The binder covers a patch of strands and adjoining loops on a bacterial DUF427 domain-containing protein. Leucine, proline and threonine side chains offer nonpolar surface there, mixed with exposed backbone and a few charged groups. All structures and effects on binding described here are computed, not measured.

Target sequence: MSAISIAPNPSRVRVTLGGIVLAESDAALRLVEGRSSPVLYIPRADVRWELFTRTATRTHCPHKGDASYYAVTVDGTLRPDVVWSYEDPKAEVAAIKDHLAFYPSRVDAIEEVARG

Starting minibinder, 76 residues: MSEEEIRALFMRSAEEILRRRGRPDVFAYYGSEEGKLADYLSIALRVEDLSTPEAVRRLAEQAADIYAAYYKEDPQ

Modelled complex:
């Protein structure tokens, strides 16, 4: 059995790229798998979804299911595969359905800030 | 420019840029017809104006920058 935990993130999460706030949420989930660093999953409703375009990249996790990947266009620059999402996750991680996880290296910042 | 001409120019430009930068490995990894550079262009064709050769070459330079950075994250 995998050691995956999912809990509400206690801080507000803000994601920025090219001077634009791509996502900002008080409802992010914090996913920890084994001893890995936590991954923040942000509800799609809190993301500027109109800026995102699905790419051809797909991956499979035996514990979470199939991930879809999205590009974002900001400041006249297309950034591919900056986020992934499990749109039909396995039951163990059903809570992350339609949440987005950003690669920290592919955006300008993923910040945890005080709740407003 | 036709879409076929755009694709050919983009791929030639990305290859030349990466070779000149001493990074032919990045093109070898991502430059197939079914690879990430081709996918990048397919996305760009939906969202950007690529009607001039200059726009296509600029896109290729952007893609080269992006995928050189991604290369160090991907397994080789």
């Amino acid at each position: 059995m995998s050691a995956i935990s999912i809990a509400p993130n206690p801080s507000r999460v803000r994601v920025t790229l090219g001077g634009i706030v791509l996502a900002e949420s008080d409802a992010a989930l914090r996913l920890v798998e084994g001893r890995s660093s936590p991954v923040l999953y942000i509800p799609r409703a809190d993301v500027r979804w109109e800026l995102f375009t699905r790419t051809a990249t797909r991956t499979h996790c035996p514990h979470k299911g199939d991930a879809s990947y999205y590009a974002v266009t900001v400041d006249g620059t297309l950034r591919p595969d900056v986020v992934w999402s499990y749109e039909d996750p396995k039951a163990e991680v059903a809570a992350i359905k339609d949440h987005l996880a950003f690669y920290p290296s592919r955006v300008d910042a993923i910040e945890e800030v005080a709740r407003g | 420019m036709s879409e076929e001409e755009i694709r050919a120019l983009f791929m030639r430009s990305a290859e030349e840029i990466l070779r000149r930068r001493g990074r032919p490995d990045v093109f070898a990894y991502y430059g197939s017809e079914e690879g990430k550079l081709a996918d990048y262009l397919s996305i760009a064709l939906r969202v950007e104006d690529l009607s001039t050769p200059e726009a296509v070459r600029r896109l290729a330079e952007q893609a080269a920058d992006i995928y050189a950075a991604y290369y160090k994250e991907d397994p080789q």

On the binder's third helix, Lys36 forms a salt bridge with target Asp81, Asp39 rests against target Ala56, and Ile43 covers target Thr53, Thr55 and Leu78. Binder Tyr40 lies across target Leu78 and Pro80, hydrogen-bonding to the leucine's backbone. On the binder's fourth helix, Ile66, Tyr67 and Tyr70 gather around target Pro80, while Glu73 reaches target Ser105 and Arg106. Each candidate mutates the working design, meaning the best binder so far, and is compared with it.

The first candidate changes tyrosine 70 to glutamate, and predicted binding is far weaker. The tyrosine hydrogen-bonds to the backbone of target Pro80 and lies against both that proline and target Arg106. With glutamate, the binder cannot be placed reliably, which suggests that a short, charged side chain is a poor substitute for the ring and its hydroxyl.

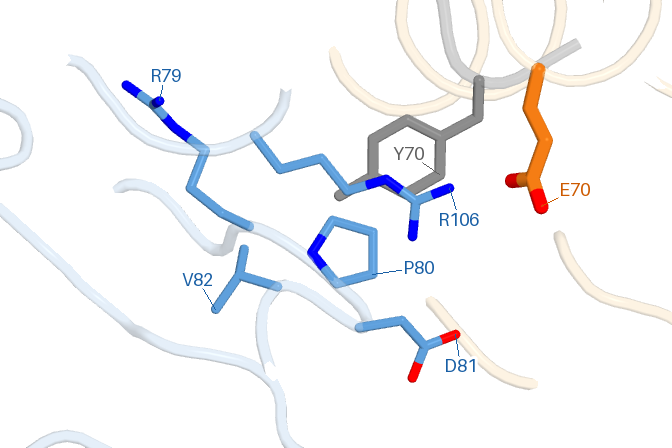
Tyrosine 70 to glutamate, with the old side chain gray, the new one orange, and target residues including Pro80 and Arg106 blue. Only one of the repeated predictions is pictured each time, with dashes for its possible hydrogen bonds; the text goes by what most predictions agree on, which may be fewer bonds.

Should the binder carry isoleucine 66 to valine and tyrosine 67 to glutamine, its affinity is expected to fall sharply. Both original residues press against target Pro80, and the candidate has no dependable pose. Less nonpolar cover for the proline is a plausible cause, though the two mutations cannot be separated.

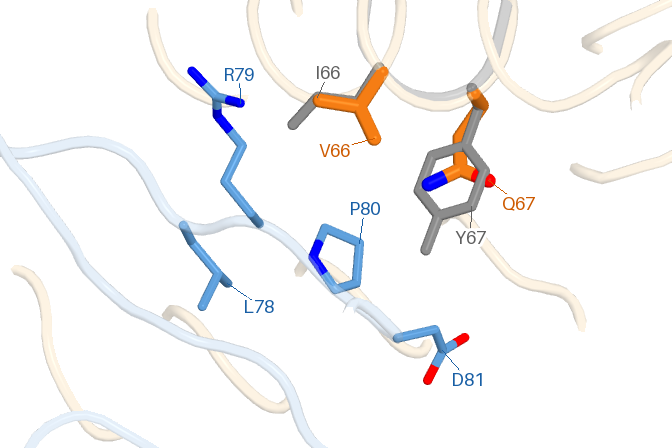
Isoleucine 66 to valine and tyrosine 67 to glutamine, overlaid on the earlier pose near target Pro80.

After aspartate 39 to threonine and isoleucine 43 to glycine, the modelled binder holds on more loosely than the working design. Thr39 loses the contact with target Ala56. Gly43, having no side chain, gives up target Thr53 and Thr55 and only grazes Leu78. The binder also shifts, perhaps because its third helix has less to rest on.

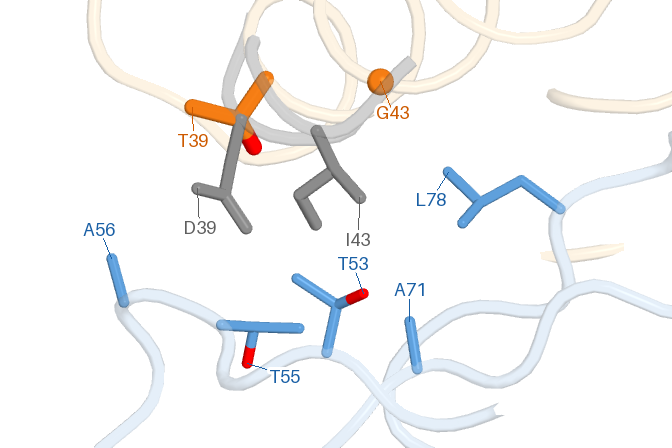
Aspartate 39 to threonine and isoleucine 43 to glycine, with target Thr53, Thr55, Ala56 and Leu78.

Carrying alanine 44 to serine, the binder forms a predicted interaction far weaker than that of the working design. The alanine merely brushes target Leu78, yet serine leaves the binder's placement uncertain. So slight a contact does not explain the loss, although a hydroxyl may be unwelcome in nonpolar surroundings.

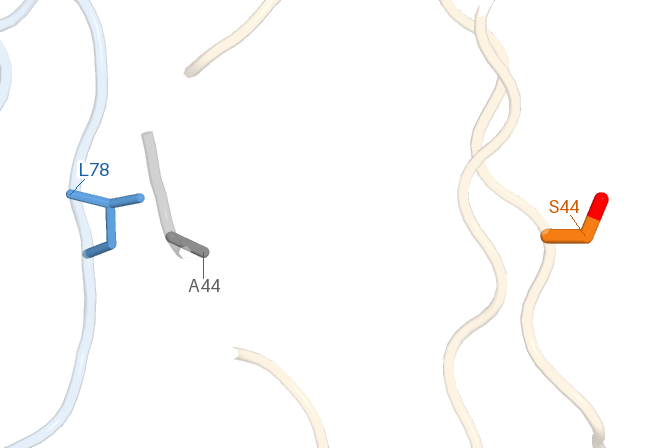
Alanine 44 to serine, overlaid on the earlier pose beside target Leu78.

With glutamate 73 to proline, modelled binding moves steeply downward. The glutamate hydrogen-bonds to target Ser105 and forms a salt bridge with target Arg106, whereas the candidate yields no trustworthy complex. Proline can make neither interaction and lacks the backbone amide hydrogen that helices use, so it may also distort the fourth helix.

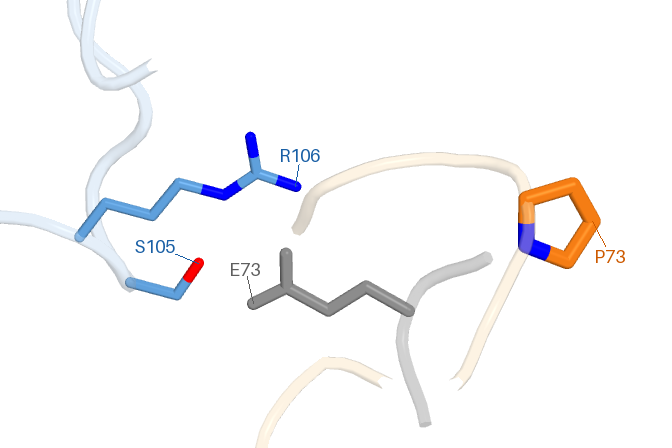
Glutamate 73 to proline, overlaid on the earlier pose beside target Ser105 and Arg106.

For alanine 14 to valine, the computed result is tighter binding. This position lies in the first helix, and neither residue keeps in contact with the target, so direct contacts do not explain the gain. Val14 enters the working design.

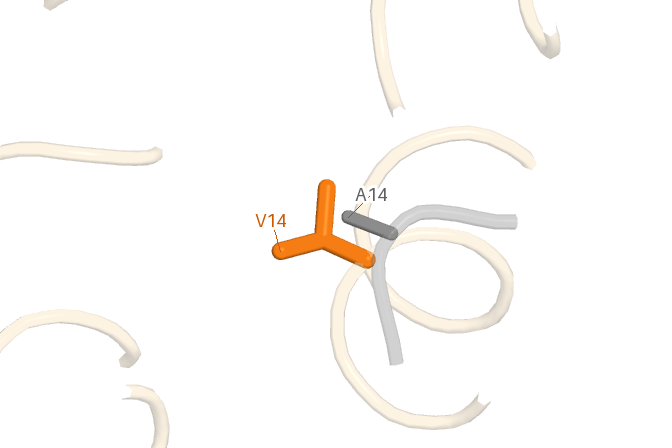
Alanine 14 to valine, with no target residue close enough to draw.

Predicted binding after isoleucine 43 to leucine and tyrosine 70 to glutamate is far weaker. The isoleucine sits on target Thr53, Thr55 and Leu78, and the tyrosine on target Pro80 and Arg106, but their replacements cannot be located with confidence. Glu70 has already caused a large loss alone, so we learn little about leucine.

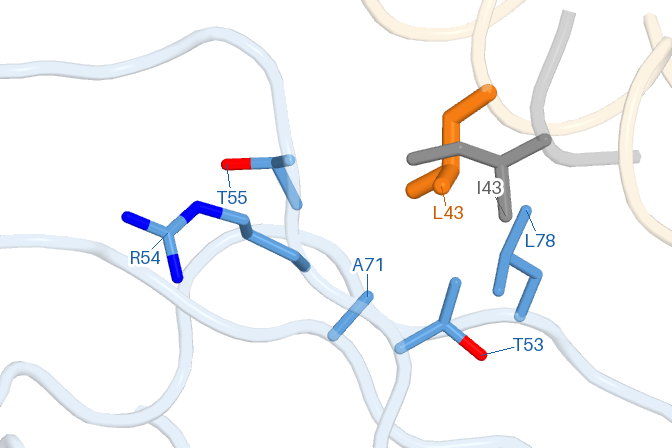
Isoleucine 43 to leucine, with target Thr53, Thr55 and Leu78.

Should the binder carry isoleucine 43 to valine, its affinity is expected to hold roughly steady. Valine, also nonpolar and branched near the backbone, still covers target Thr53, Thr55 and Leu78. Binder Asp39 gains contact with target Thr55, and binder Arg46 hydrogen-bonds to the backbone of target Arg54, without clear net benefit. The working design keeps isoleucine.

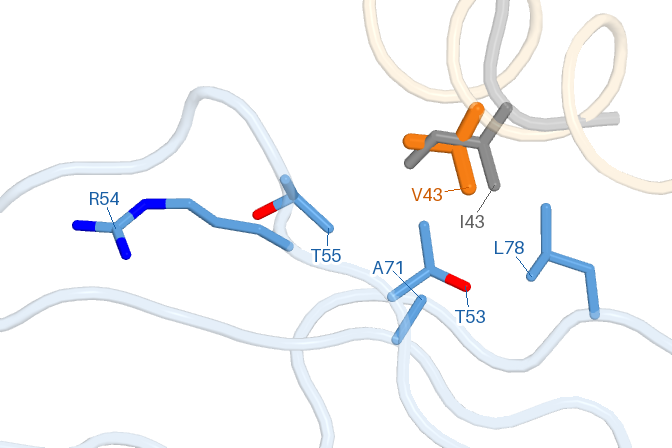
Isoleucine 43 to valine, with target Thr53, Arg54, Thr55 and Leu78.

After isoleucine 43 to lysine and isoleucine 66 to alanine, the binder is predicted to hold on far more loosely. No reliable pose emerges. Lysine brings a charge to the position facing target Leu78 and the neighboring threonines, while alanine removes most of a side chain that meets target Pro80. Either could be responsible.

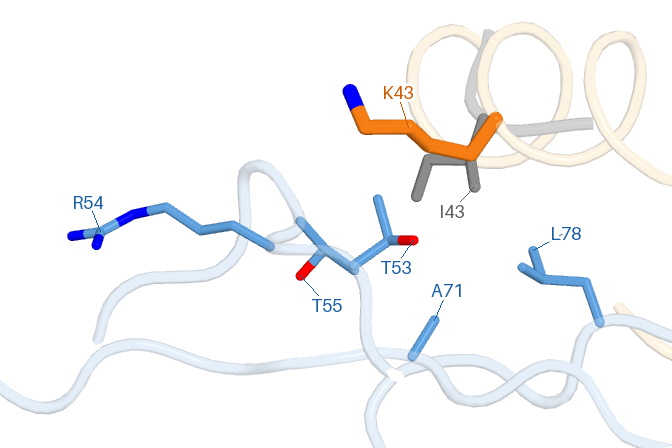
Isoleucine 43 to lysine, with target Thr53, Thr55 and Leu78.

Carrying tyrosine 70 to leucine and glutamate 73 to tyrosine, the binder forms a much weaker modelled interaction. Its position on the target becomes doubtful. The leucine side chain cannot hydrogen-bond to the backbone of target Pro80, and tyrosine lacks the charge that pairs with target Arg106, so both mutations may contribute.

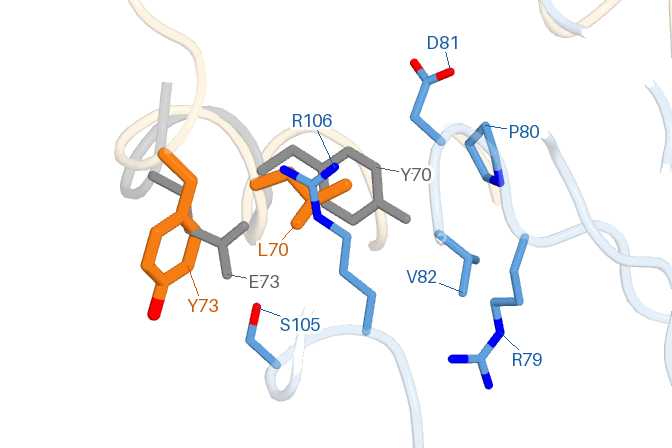
Tyrosine 70 to leucine and glutamate 73 to tyrosine, overlaid on the earlier pose near target Pro80, Ser105 and Arg106.

With lysine 36 to arginine and valine 47 to tyrosine, predicted binding moves neither clearly up nor down. In the current working design, Lys36 only skims target Thr57 and Asp81, and arginine does the same. Tyr47 trades valine's faint touch on target Thr73 for a hydrogen bond to target Thr53, but binder Tyr40 loses its bond to the backbone of target Leu78. Gain and loss may cancel, and neither mutation is kept.

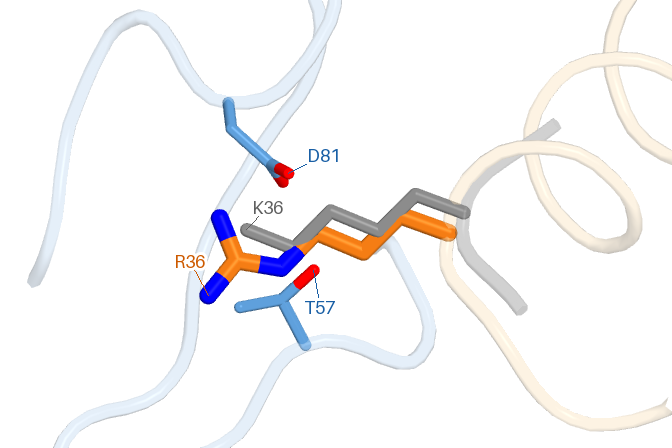
Lysine 36 to arginine, with target Thr57 and Asp81.

For aspartate 25 to glutamate and valine 47 to histidine, the computation gives tighter binding. Position 25, in the second helix, has no lasting target contact before or after. Position 47 exchanges a light touch on target Thr73 for one on target Thr53, against which binder Ile43 no longer rests. These contacts do not account for the improvement, and both mutations are carried forward with neither singled out.

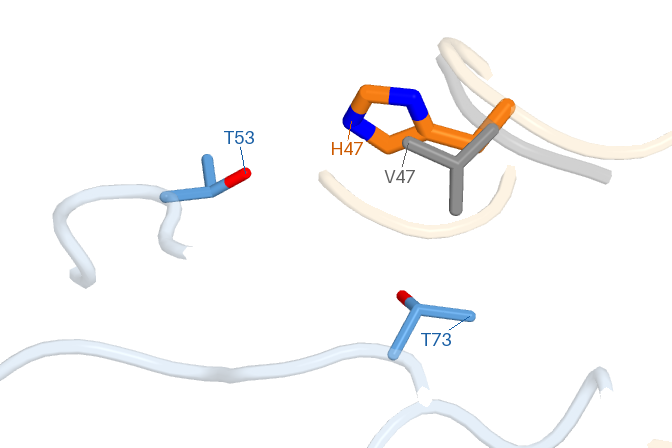
Valine 47 to histidine, with target Thr53 and Thr73.

Modelled binding after tyrosine 70 to phenylalanine is far weaker. The ring that meets target Pro80 and Arg106 is retained and only the hydroxyl is removed, yet the binder no longer docks convincingly. This points to an important role for the hydrogen bond to the backbone of target Pro80.

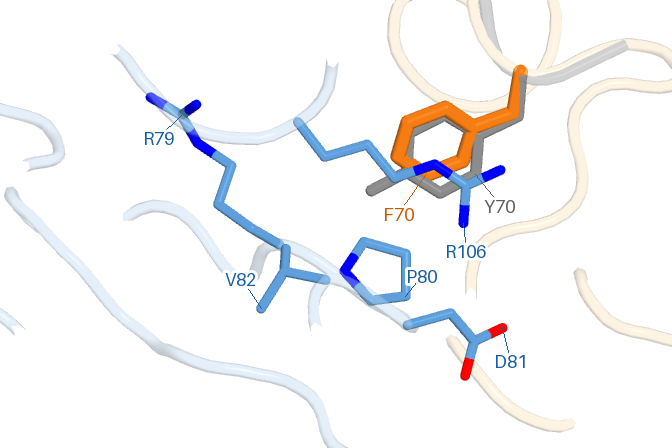
Tyrosine 70 to phenylalanine, overlaid on the earlier pose near target Pro80 and Arg106.

Should the binder carry glutamate 34 to lysine and glutamate 48 to phenylalanine, its affinity is expected to rise. Both sit in loops, and position 34 makes no steady contact either way. Where Glu48 hardly reaches target Gly76 and Leu78, the phenylalanine ring spreads over target Thr73, Gly76, Thr77 and Leu78. Binder Lys36 also regains its salt bridge with target Asp81, while binder Ile43 again meets target Thr53 and binder His47 hydrogen-bonds to it. The new nonpolar contact is a plausible contributor, but neither mutation is tested alone. Both join the working design.

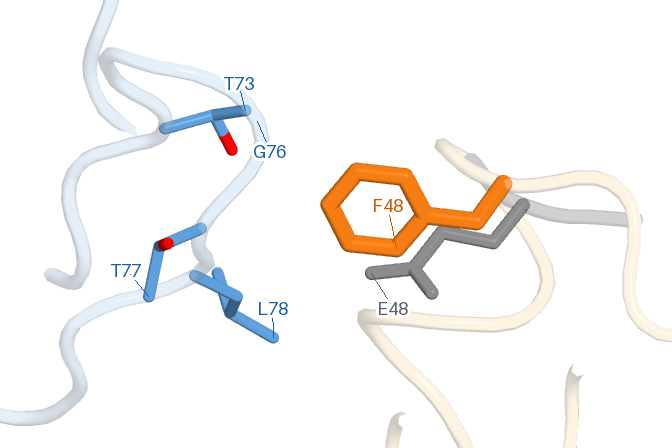
Glutamate 48 to phenylalanine, with target Thr73, Gly76, Thr77 and Leu78.

After arginine 46 to leucine, the binder is predicted to hold on about as tightly as the working design. The arginine, on the third helix, just grazes target Thr53, and leucine makes no persistent contact, so little seems to be at stake. Arginine stays.

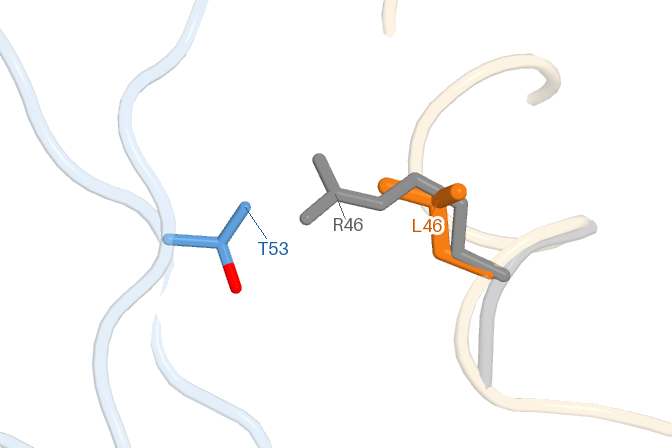
Arginine 46 to leucine, with target Thr53.

Carrying aspartate 39 to asparagine and tyrosine 70 to arginine, the binder forms a far weaker predicted interaction. Like the aspartate, Asn39 rests on target Ala56 and hydrogen-bonds to its backbone. Arg70 likewise preserves the tyrosine's contacts, including the bond to target Pro80, but puts a positive charge beside target Arg106. Repulsion is a reasonable inference, although a cost from Asn39 cannot be excluded.

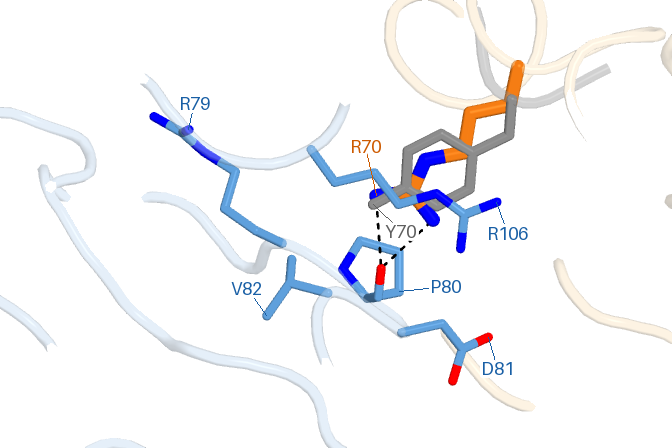
Tyrosine 70 to arginine, with target Pro80 and Arg106.

With lysine 36 to glutamine and tyrosine 70 to glutamate, computed binding moves sharply downward. Neutral Gln36 loses the salt bridge with target Asp81 and only brushes target Thr57. Glu70 forms a salt bridge with target Arg106 but lets go of target Pro80. Elsewhere, binder Asp39 gains contact with target Thr55, and binder His47 loses its bond to target Thr53. The new charge pair apparently cannot repay these losses.

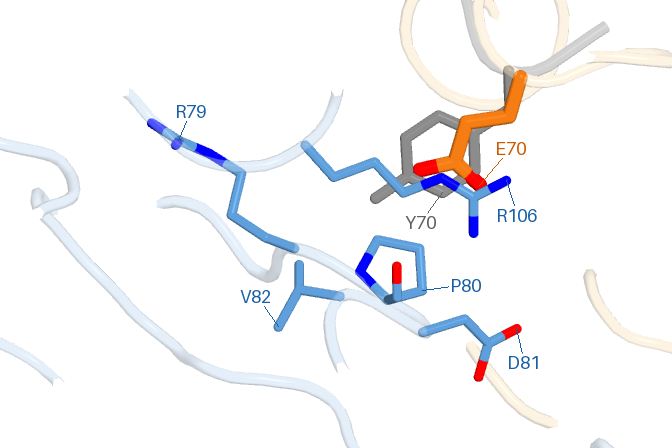
Tyrosine 70 to glutamate, with target Pro80, Asp81 and Arg106.

For aspartate 39 to alanine and tyrosine 70 to leucine, the computed result is much weaker binding. Ala39 loses both the hydrogen bond and the packing with target Ala56. Leu70 still touches target Arg106 but neither covers target Pro80 nor bonds to it. Losing backbone anchors on both helices probably explains the drop.

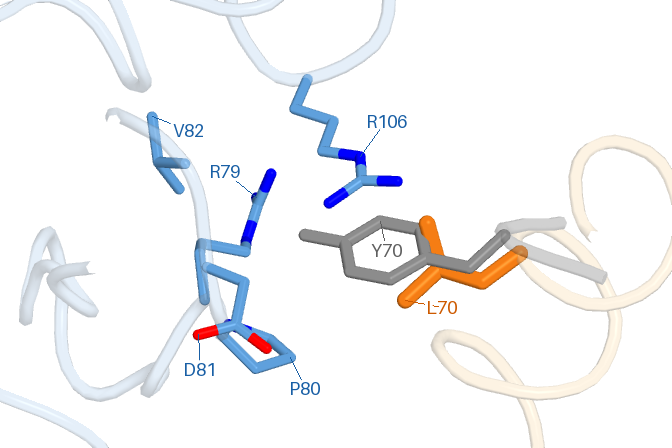
Tyrosine 70 to leucine, with target Pro80 and Arg106.

The best design overall carries alanine 14 to valine, aspartate 25 to glutamate, glutamate 34 to lysine, valine 47 to histidine and glutamate 48 to phenylalanine. Its interface is modelled with confidence, and its predicted binding is far stronger than that of the starting design.

Final sequence: MSEEEIRALFMRSVEEILRRRGRPEVFAYYGSEKGKLADYLSIALRHFDLSTPEAVRRLAEQAADIYAAYYKEDPQ

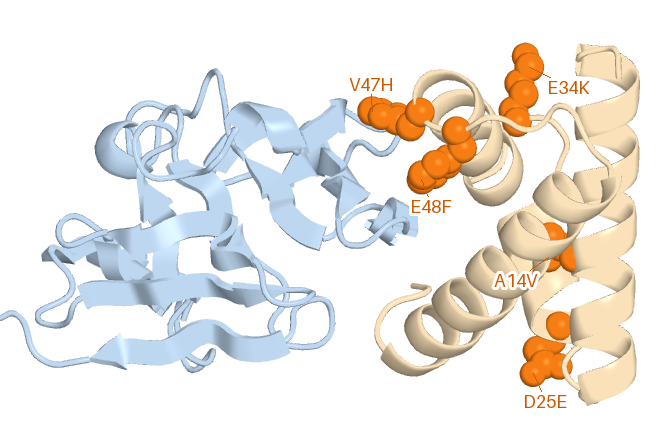
The final complex, with the target pale blue, the binder pale orange, and side chains that differ from the start as orange spheres.

The predictions favor a binder that covers target Leu78 and Pro80 with nonpolar and aromatic side chains while hydrogen-bonding to their backbone. Binder Tyr40, Ile43, Ile66, Tyr67 and Tyr70 supply this core. Position 70 calls for tyrosine, since every candidate replacing it fares far worse, even with phenylalanine. Position 43 accepts isoleucine or valine, and position 44 prefers alanine to serine.

Around the core, the favored design sets Phe48 on target Thr73 and Gly76 through Leu78, and has polar partners for the rim: Lys36 for target Asp81, Asp39 for the backbone of target Ala56, His47 for target Thr53 and Glu73 for target Ser105. Val14 helps for reasons the contacts do not show. The predictions argue against proline at binder position 73 and a charge of either sign at 70. On the less direct evidence of paired mutations, they also discourage glycine or lysine at 43 and smaller side chains at 66 and 67.